Mutating a nanobody against a BolA-like protein

The site on this BolA-like protein posed a mixed chemical problem. A binder had to cover hydrophobic helix side chains, accommodate the arginines beside them, and satisfy the backbone hydrogen-bonding groups of a strand edge. All structures and binding effects described here were computed, and none were measured.

Target sequence: MSEPNVGRTAPAFAPTAAELEAALRDALAPQSLHVSDDSHQHAGHAGAREGGHYSVHLVSERFDGLSRLARHRLVYDAVASWMPRGIHALALTTLTPTEAARSTP

Starting nanobody: EVQLVESGGGVVQPGGSLRLSCAASGSISSDNIMAWYRQAPGKQRELVALIDDDGDTQSADSVKGRFTISRVNAKDTVYLQMNSLRPEDTALYYCYMLQLIGDILYSYWGQGTLVTVSS

In silico complex, binder last:
């Protein structure tokens, strides 16, 4: 493997989906949380060589009354320390319990 | 996409000073954090200092009082002023950006600029 990526992260190790899930649970205490590792789905994208791609589906009462931007900022503050650890992109879905219930058939 | 280009590294004597620059280009949102990390030979990459979009800063304890991170408002450039340099500050220094675009948080790294503190 080539040298071009040697300077991207010092850790040998991006977090697993489970490790990221545990950290988000500690930080945000959500009613529901799912993290998936989507890196294989982005293999042809320019970002694939820049680190891992993850999706986070997060349901929390803490989002009640918050705009989409405010919810994203709350998640952003919670995960900022994790992003340098081999995460390139983190796609966010942020719902209140009421919103999540409306999407249930 | 974002590119980060560092400059300002070099060889200095103990007690000397350097100023590092990082210029960001590409698709840059106003919701971003910029930071400097460093990696000495055989060590893990570590945070040196960060600055958010409001200008609030944090620094590692090992550099407090000696290094100052700054950015120019509305510009995508961050600086690290490094004073009272010590041999243990020798490392490859990396620029880092974390930004929010729509529903996605993105992180980006520069290629690094070498700082060597040696007589």
């Amino acid at each position: 493997m080539s040298e071009p990526n040697v300077g991207r992260t010092a850790p040998a190790f991006a977090p697993t989906a489970a490790e990221l899930e545990a950290a988000l649970r500690d930080a945000l205490a959500p009613q529901s949380l799912h993290v998936s590792d989507d890196s294989h789905q982005h293999a042809g994208h320019a970002g694939a060589r820049e680190g891992g791609h993850y999706s986070v589906h997060l349901v929390s009462e803490r989002f009640d009354g918050l705009s989409r931007l405010a919810r994203h900022r709350l998640v952003y503050d919670a995960v900022a320390s994790w992003m340098p650890r081999g995460i390139h992109a983190l796609a966010l879905t942020t719902l209140t319990p009421t919103e999540a219930a409306r999407s249930t058939p | 996409e974002v590119q980060l280009v560092e400059s300002g590294g070099g060889v200095v004597q103990p007690g000397g000073s350097l100023r590092l620059s990082c210029a960001a280009s590409g698709s840059i949102s106003s919701d971003n954090i910029m930071a400097w990390y460093r990696q000495a030979p055989g060590k893990q990459r570590e945070l040196v200092a960060l600055i958010d979009d409001d200008g609030d800063t944090q620094s590692a304890d090992s550099v407090k009082g000696r290094f100052t991170i700054s950015r120019v408002n509305a510009k995508d450039t961050v600086y690290l002023q490094m004073n009272s340099l010590r041999p243990e500050d020798t490392a490859l220094y990396y620029c880092y950006m974390l930004q929010l675009i729509g529903d996605i948080l993105y992180s980006y790294w520069g290629q690094g600029t070498l700082v060597t503190v040696s007589s």

Numbering is sequential along each chain, with no antibody scheme applied. In the starting model, the nanobody's CDR3 paired with the target strand at Leu90 and Leu92 and lay against the helix carrying His72 and Tyr76. CDR1 and CDR2 reached target Arg73, while framework aromatics met target Pro84. Every mutation below was in the nanobody, and each candidate was compared with the baseline, meaning the best design up to then.

The first candidate changed aspartate 103 to serine and serine 107 to aspartate, both in CDR3, for a large predicted loss. Asp103 had formed a salt bridge with target Arg68 and a hydrogen bond with His72, while Ser107 had bonded to the target backbone around Ile87 and His88. The mutant could not be placed reliably. Losing the bridge or putting a charge near backbone carbonyls could explain this, but neither was tested alone.

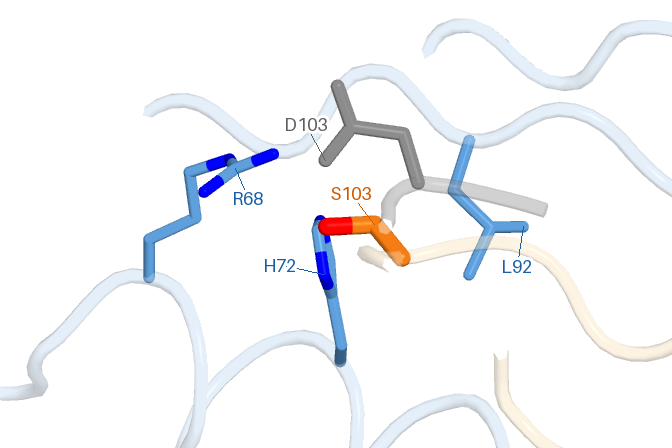
Aspartate 103 to serine, overlaid on the earlier pose near target Arg68, His72 and Leu92, with the old side chain gray, the new one orange and target residues blue. These views use one predicted model apiece and draw its polar contacts as dashes; the text follows the consensus of the predictions, so the two can differ.

Leucine 105 to isoleucine, in CDR3, was predicted to stabilize the complex and became the baseline. Leu105 had nestled among target Tyr76, Met83, Leu90 and Leu92, with its backbone bonded to Leu90. Isoleucine kept all of this and also reached Val75. Its branching probably fitted the hydrophobic patch better, and beta-branched residues generally suit strands.

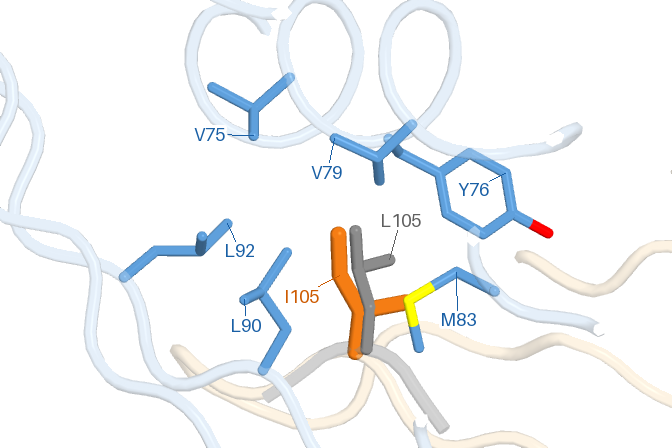
Leucine 105 to isoleucine among target Val75, Tyr76, Val79, Met83, Leu90 and Leu92.

With leucine 98 to isoleucine, also in CDR3, predicted binding was reduced. Leu98 had covered target Tyr76, Ala80 and Met83 and made a backbone hydrogen bond to Tyr76. Isoleucine kept only the side-chain contact with Tyr76, and the nanobody shifted, taking its Ile105 off target Val75. Branching close to the backbone apparently cost reach here.

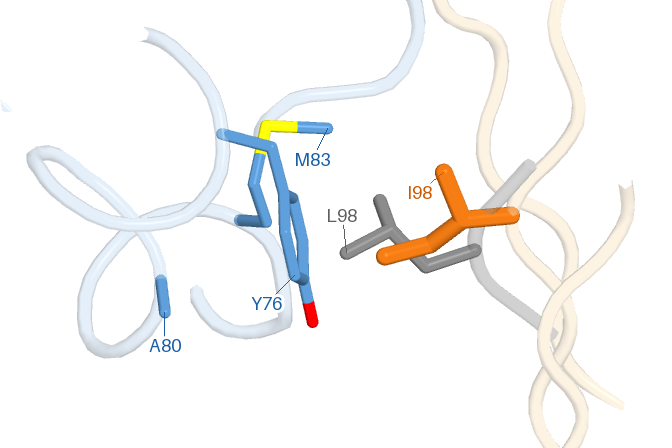
Leucine 98 to isoleucine beside target Tyr76, Ala80 and Met83.

Glutamine 99 to glutamate was inferior by the score. Both versions of this CDR3 residue only grazed target Tyr76. The pose moved, but the contacts did not explain the loss.

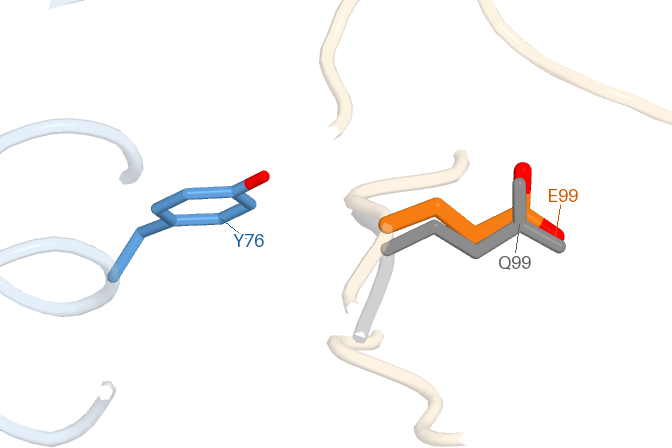
Glutamine 99 to glutamate near target Tyr76.

Isoleucine 105 to tryptophan was predicted to destabilize the complex severely. The backbone bond to target Leu90 survived, but the side chain left Val75, Tyr76, Met83 and Leu90 for Leu69 and His72, hydrogen bonding to the latter. The nanobody shifted, and its Tyr96 lost target Pro84. The indole was probably too large for the space isoleucine had filled.

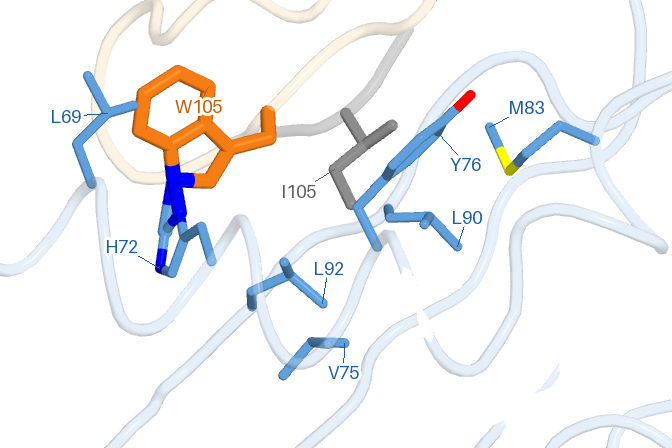
Isoleucine 105 to tryptophan with target Leu69, His72, Val75, Tyr76, Met83, Leu90 and Leu92.

Tyrosine 96 to glutamine, at the base of CDR3, brought a large predicted loss. The tyrosine had rested against target Pro84, and no dependable pose emerged for the mutant. Aromatic rings stack well on proline, so a flexible amide was presumably a poor substitute.

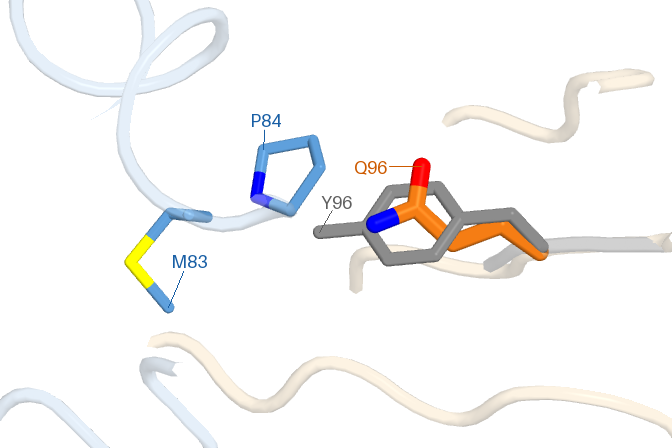
Tyrosine 96 to glutamine, overlaid on the earlier pose near target Met83 and Pro84.

Pairing glycine 102 to serine with isoleucine 104 to glycine left predicted binding essentially unchanged. In CDR3, Gly102 had made a backbone hydrogen bond to target His72, and Ile104 had lain over Ala89 and Ala91. Both replacements made only faint contact. In a shifted pose, however, nanobody Ile101 bonded to His72 through its backbone and Leu100 met target Arg73, which may have compensated. The pair was not kept.

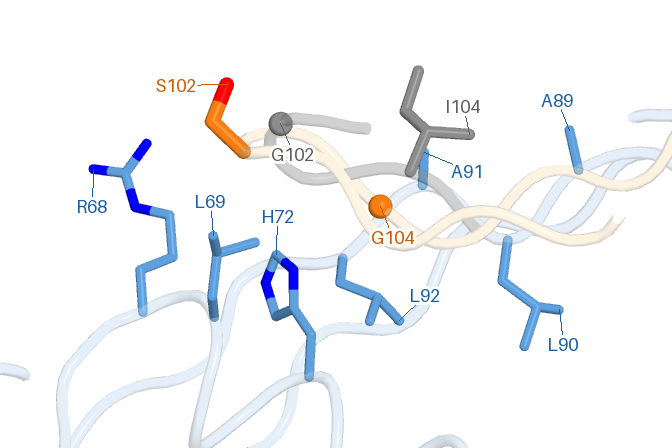
Glycine 102 to serine and isoleucine 104 to glycine near target Arg68, Leu69, His72 and Ala89 through Leu92.

Leucine 100 to histidine was far inferior by the score. This CDR3 leucine had leaned on target His72. Histidine retained that contact, added a hydrogen bond to it and reached Leu69, but nanobody Ile105 lost target Leu90. The size of the loss was not evident from these contacts, though a polar group may have been costly to bury there.

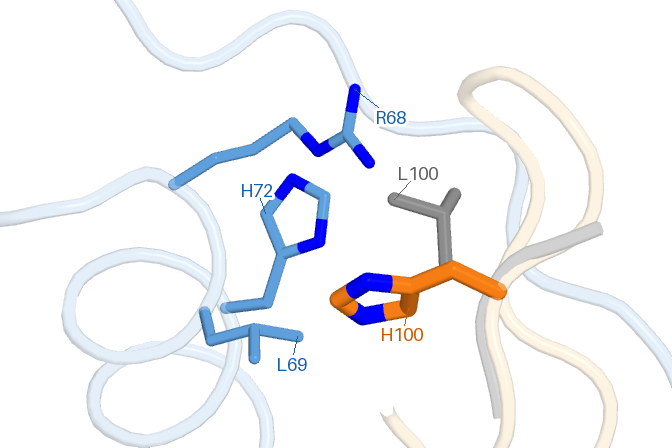
Leucine 100 to histidine near target Arg68, Leu69 and His72, with the old nanobody overlaid on the new pose.

Serine 59 to alanine in CDR2, together with leucine 98 to proline, sharply reduced predicted binding. Ser59 had only brushed target Arg8, and alanine had no lasting contact. Pro98 still touched target Tyr76 but lost Ala80, Met83 and the backbone hydrogen bond, and the pose moved. Proline, being short and lacking an amide hydrogen, was the likelier cause, although it was not isolated.

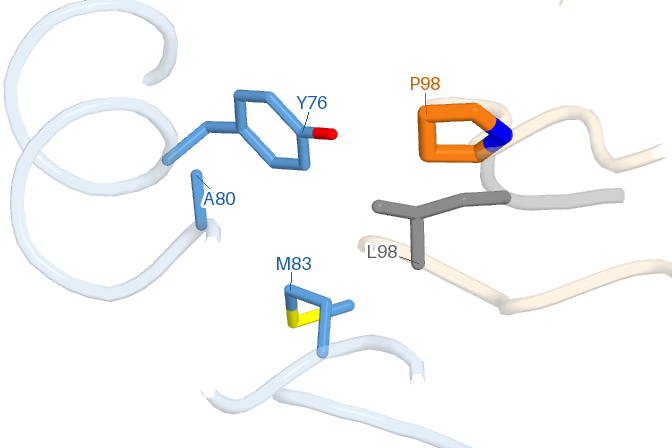
Leucine 98 to proline beside target Tyr76, Ala80 and Met83.

Aspartate 31 to isoleucine, in CDR1, gave a predicted gain and was carried forward. Although Asp31 had bridged to target Arg73 in the starting model, in the baseline it merely skimmed Tyr76. Isoleucine settled against Leu69, Arg73 and Tyr76, while nanobody Ile104 lost target Ala89. An underused charge had apparently been traded for useful burial, since much of an arginine side chain is nonpolar.

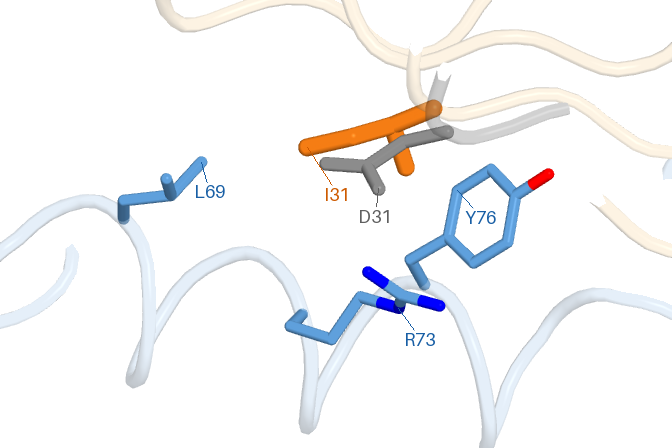
Aspartate 31 to isoleucine against target Leu69, Arg73 and Tyr76.

Aspartate 54 to glutamate made no appreciable difference to predicted binding and was dropped. The pose shifted, but neither version of this CDR2 residue had a persistent contact with the target.

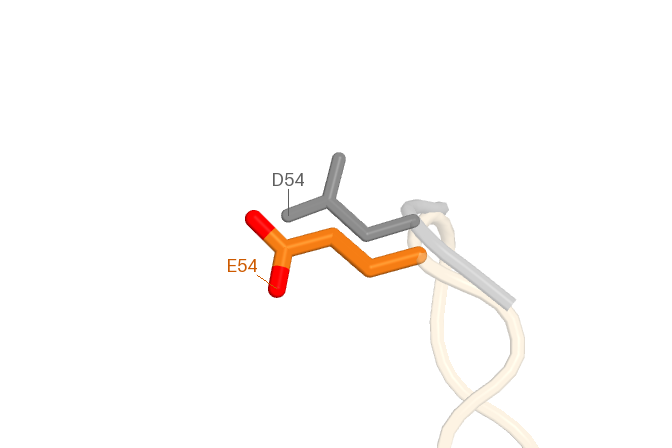
Aspartate 54 to glutamate, with no target residue close enough to draw.

Isoleucine 33 to threonine in CDR1, combined with aspartate 53 to glutamate in CDR2, was superior by the score and became the baseline. Thr33 kept the backbone hydrogen bond to target Tyr76 and exchanged nonpolar contact with it for a side-chain hydrogen bond. Glu53 preserved the salt bridge to target Arg73 on a longer arm. Either mutation, or both, could have supplied the gain.

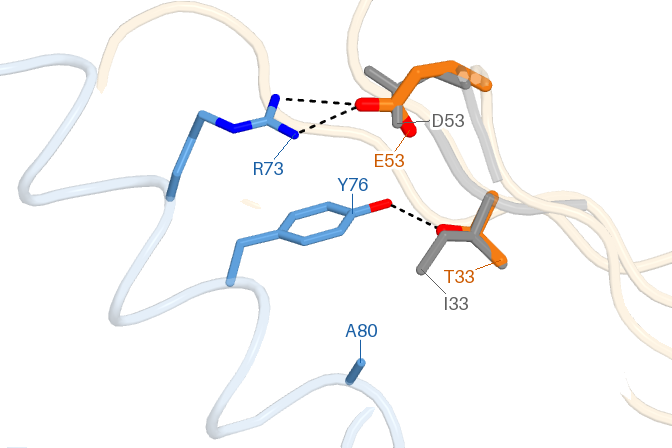
Isoleucine 33 to threonine and aspartate 53 to glutamate near target Arg73, Tyr76 and Ala80.

With isoleucine 31 to threonine and glutamate 53 to phenylalanine, predicted binding stayed about level, so the baseline stood. Thr31 gave up target Leu69, stayed on Tyr76 and hydrogen bonded to Arg73. Phe53 lost the salt bridge but lay against Arg73 and Tyr76. The two positions seemed to have swapped polar and nonpolar roles.

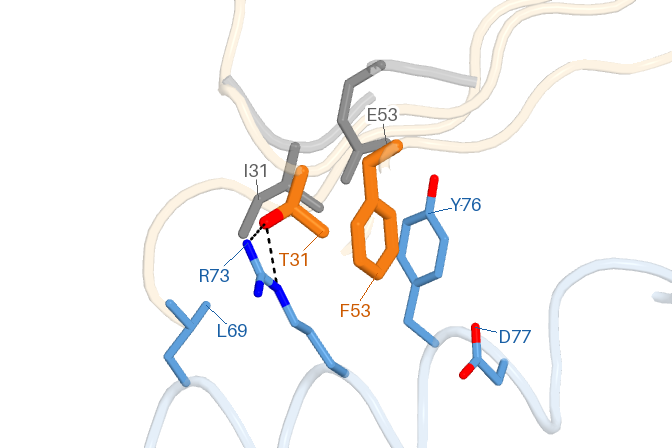
Isoleucine 31 to threonine and glutamate 53 to phenylalanine near target Leu69, Arg73, Tyr76 and Asp77.

Leucine 100 to threonine plus tyrosine 106 to phenylalanine, both in CDR3, was predicted to destabilize the complex. Leu100 had by then covered target His72 and Tyr76, which threonine scarcely reached. Phe106 kept target Ala89 and added His88, while nanobody Ile31 lost target Arg73. Lost hydrophobic cover at 100 was a plausible cause, but the pair could not establish it.

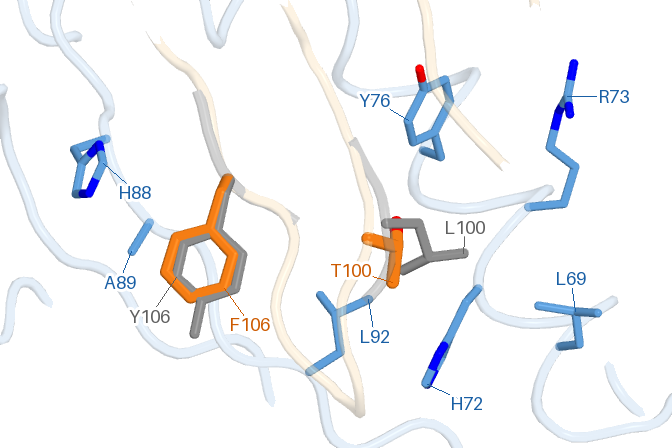
Leucine 100 to threonine and tyrosine 106 to phenylalanine with target Leu69, His72, Arg73, Tyr76, His88, Ala89 and Leu92.

Isoleucine 105 to phenylalanine produced a predicted loss. The backbone pairing held, as did contact with target Tyr76 and Leu92, but the ring met His72 in place of Val75, Met83 and Leu90. As the pose shifted, nanobody Thr33 lost its hydrogen bonding to Tyr76. Like tryptophan, phenylalanine seemed too bulky for this spot.

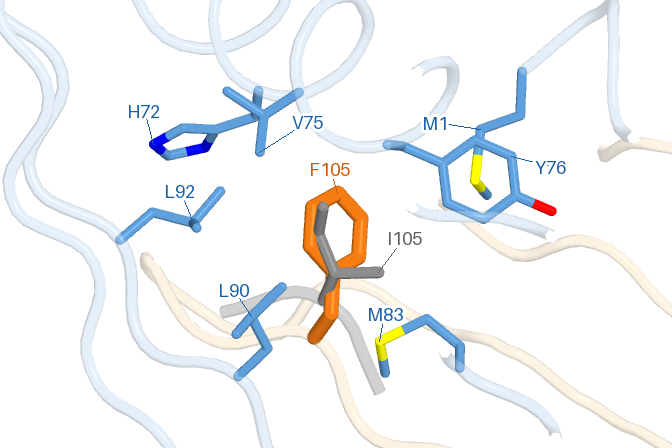
Isoleucine 105 to phenylalanine with target His72, Val75, Tyr76, Met83, Leu90 and Leu92.

Threonine 33 to arginine with tyrosine 96 to histidine was inferior by the score. Arg33 touched target Tyr76 without threonine's hydrogen bonding and brought positive charge close to target Arg73. His96 no longer held target Pro84. Repulsion and lost ring contact may both have contributed.

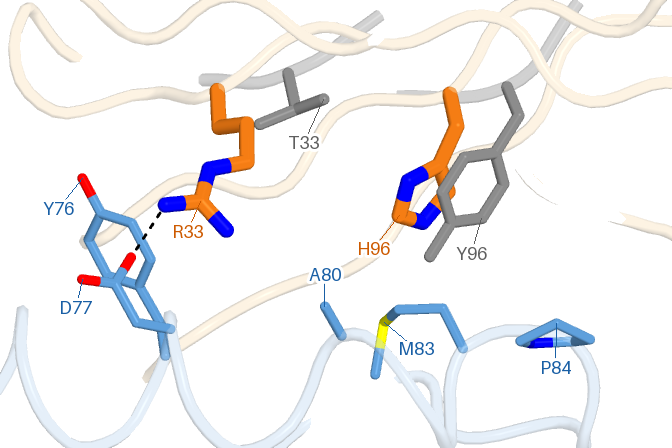
Threonine 33 to arginine and tyrosine 96 to histidine near target Tyr76, Asp77, Ala80, Met83 and Pro84.

The best design overall carried aspartate 31 to isoleucine, isoleucine 33 to threonine, aspartate 53 to glutamate and leucine 105 to isoleucine. It was far superior to the start by the score, and its interface was predicted with confidence.

Final nanobody: EVQLVESGGGVVQPGGSLRLSCAASGSISSINTMAWYRQAPGKQRELVALIDEDGDTQSADSVKGRFTISRVNAKDTVYLQMNSLRPEDTALYYCYMLQLIGDIIYSYWGQGTLVTVSS

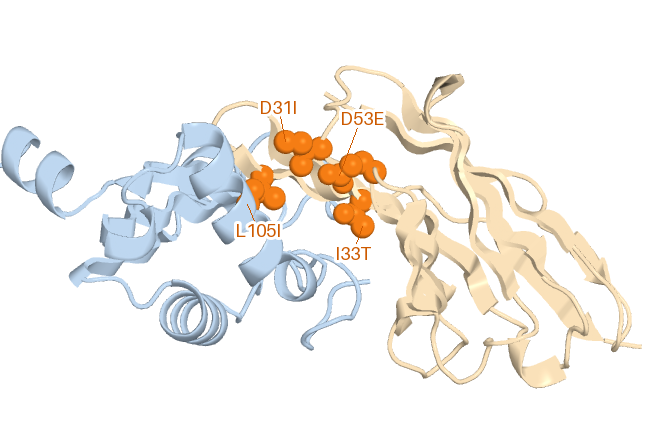
The final complex, with the target pale blue, the nanobody pale orange and side chains that differ from the start as orange spheres.

For this target, the predictions favored a CDR3 paired with the strand edge and presenting aliphatic side chains to the helix. That meant isoleucine at nanobody position 105 for the patch around target Val75, Met83 and Leu90, and leucines at 98 and 100 flanking target Tyr76. They also favored Tyr96 against target Pro84. Asp103, bridging to target Arg68, and Ser107, bonding to the target backbone, looked worth keeping, though they were only changed together.

Around target Arg73 and Tyr76, the models preferred mixed chemistry: nonpolar Ile31, hydrogen-bonding Thr33 and acidic Glu53, with Thr31 plus Phe53 about as good. They disfavored aromatics at 105, isoleucine at 98, glutamate at 99, histidine at 100 and glutamine at 96. Proline at 98 and arginine at 33 were also suspect, on evidence from paired mutations only.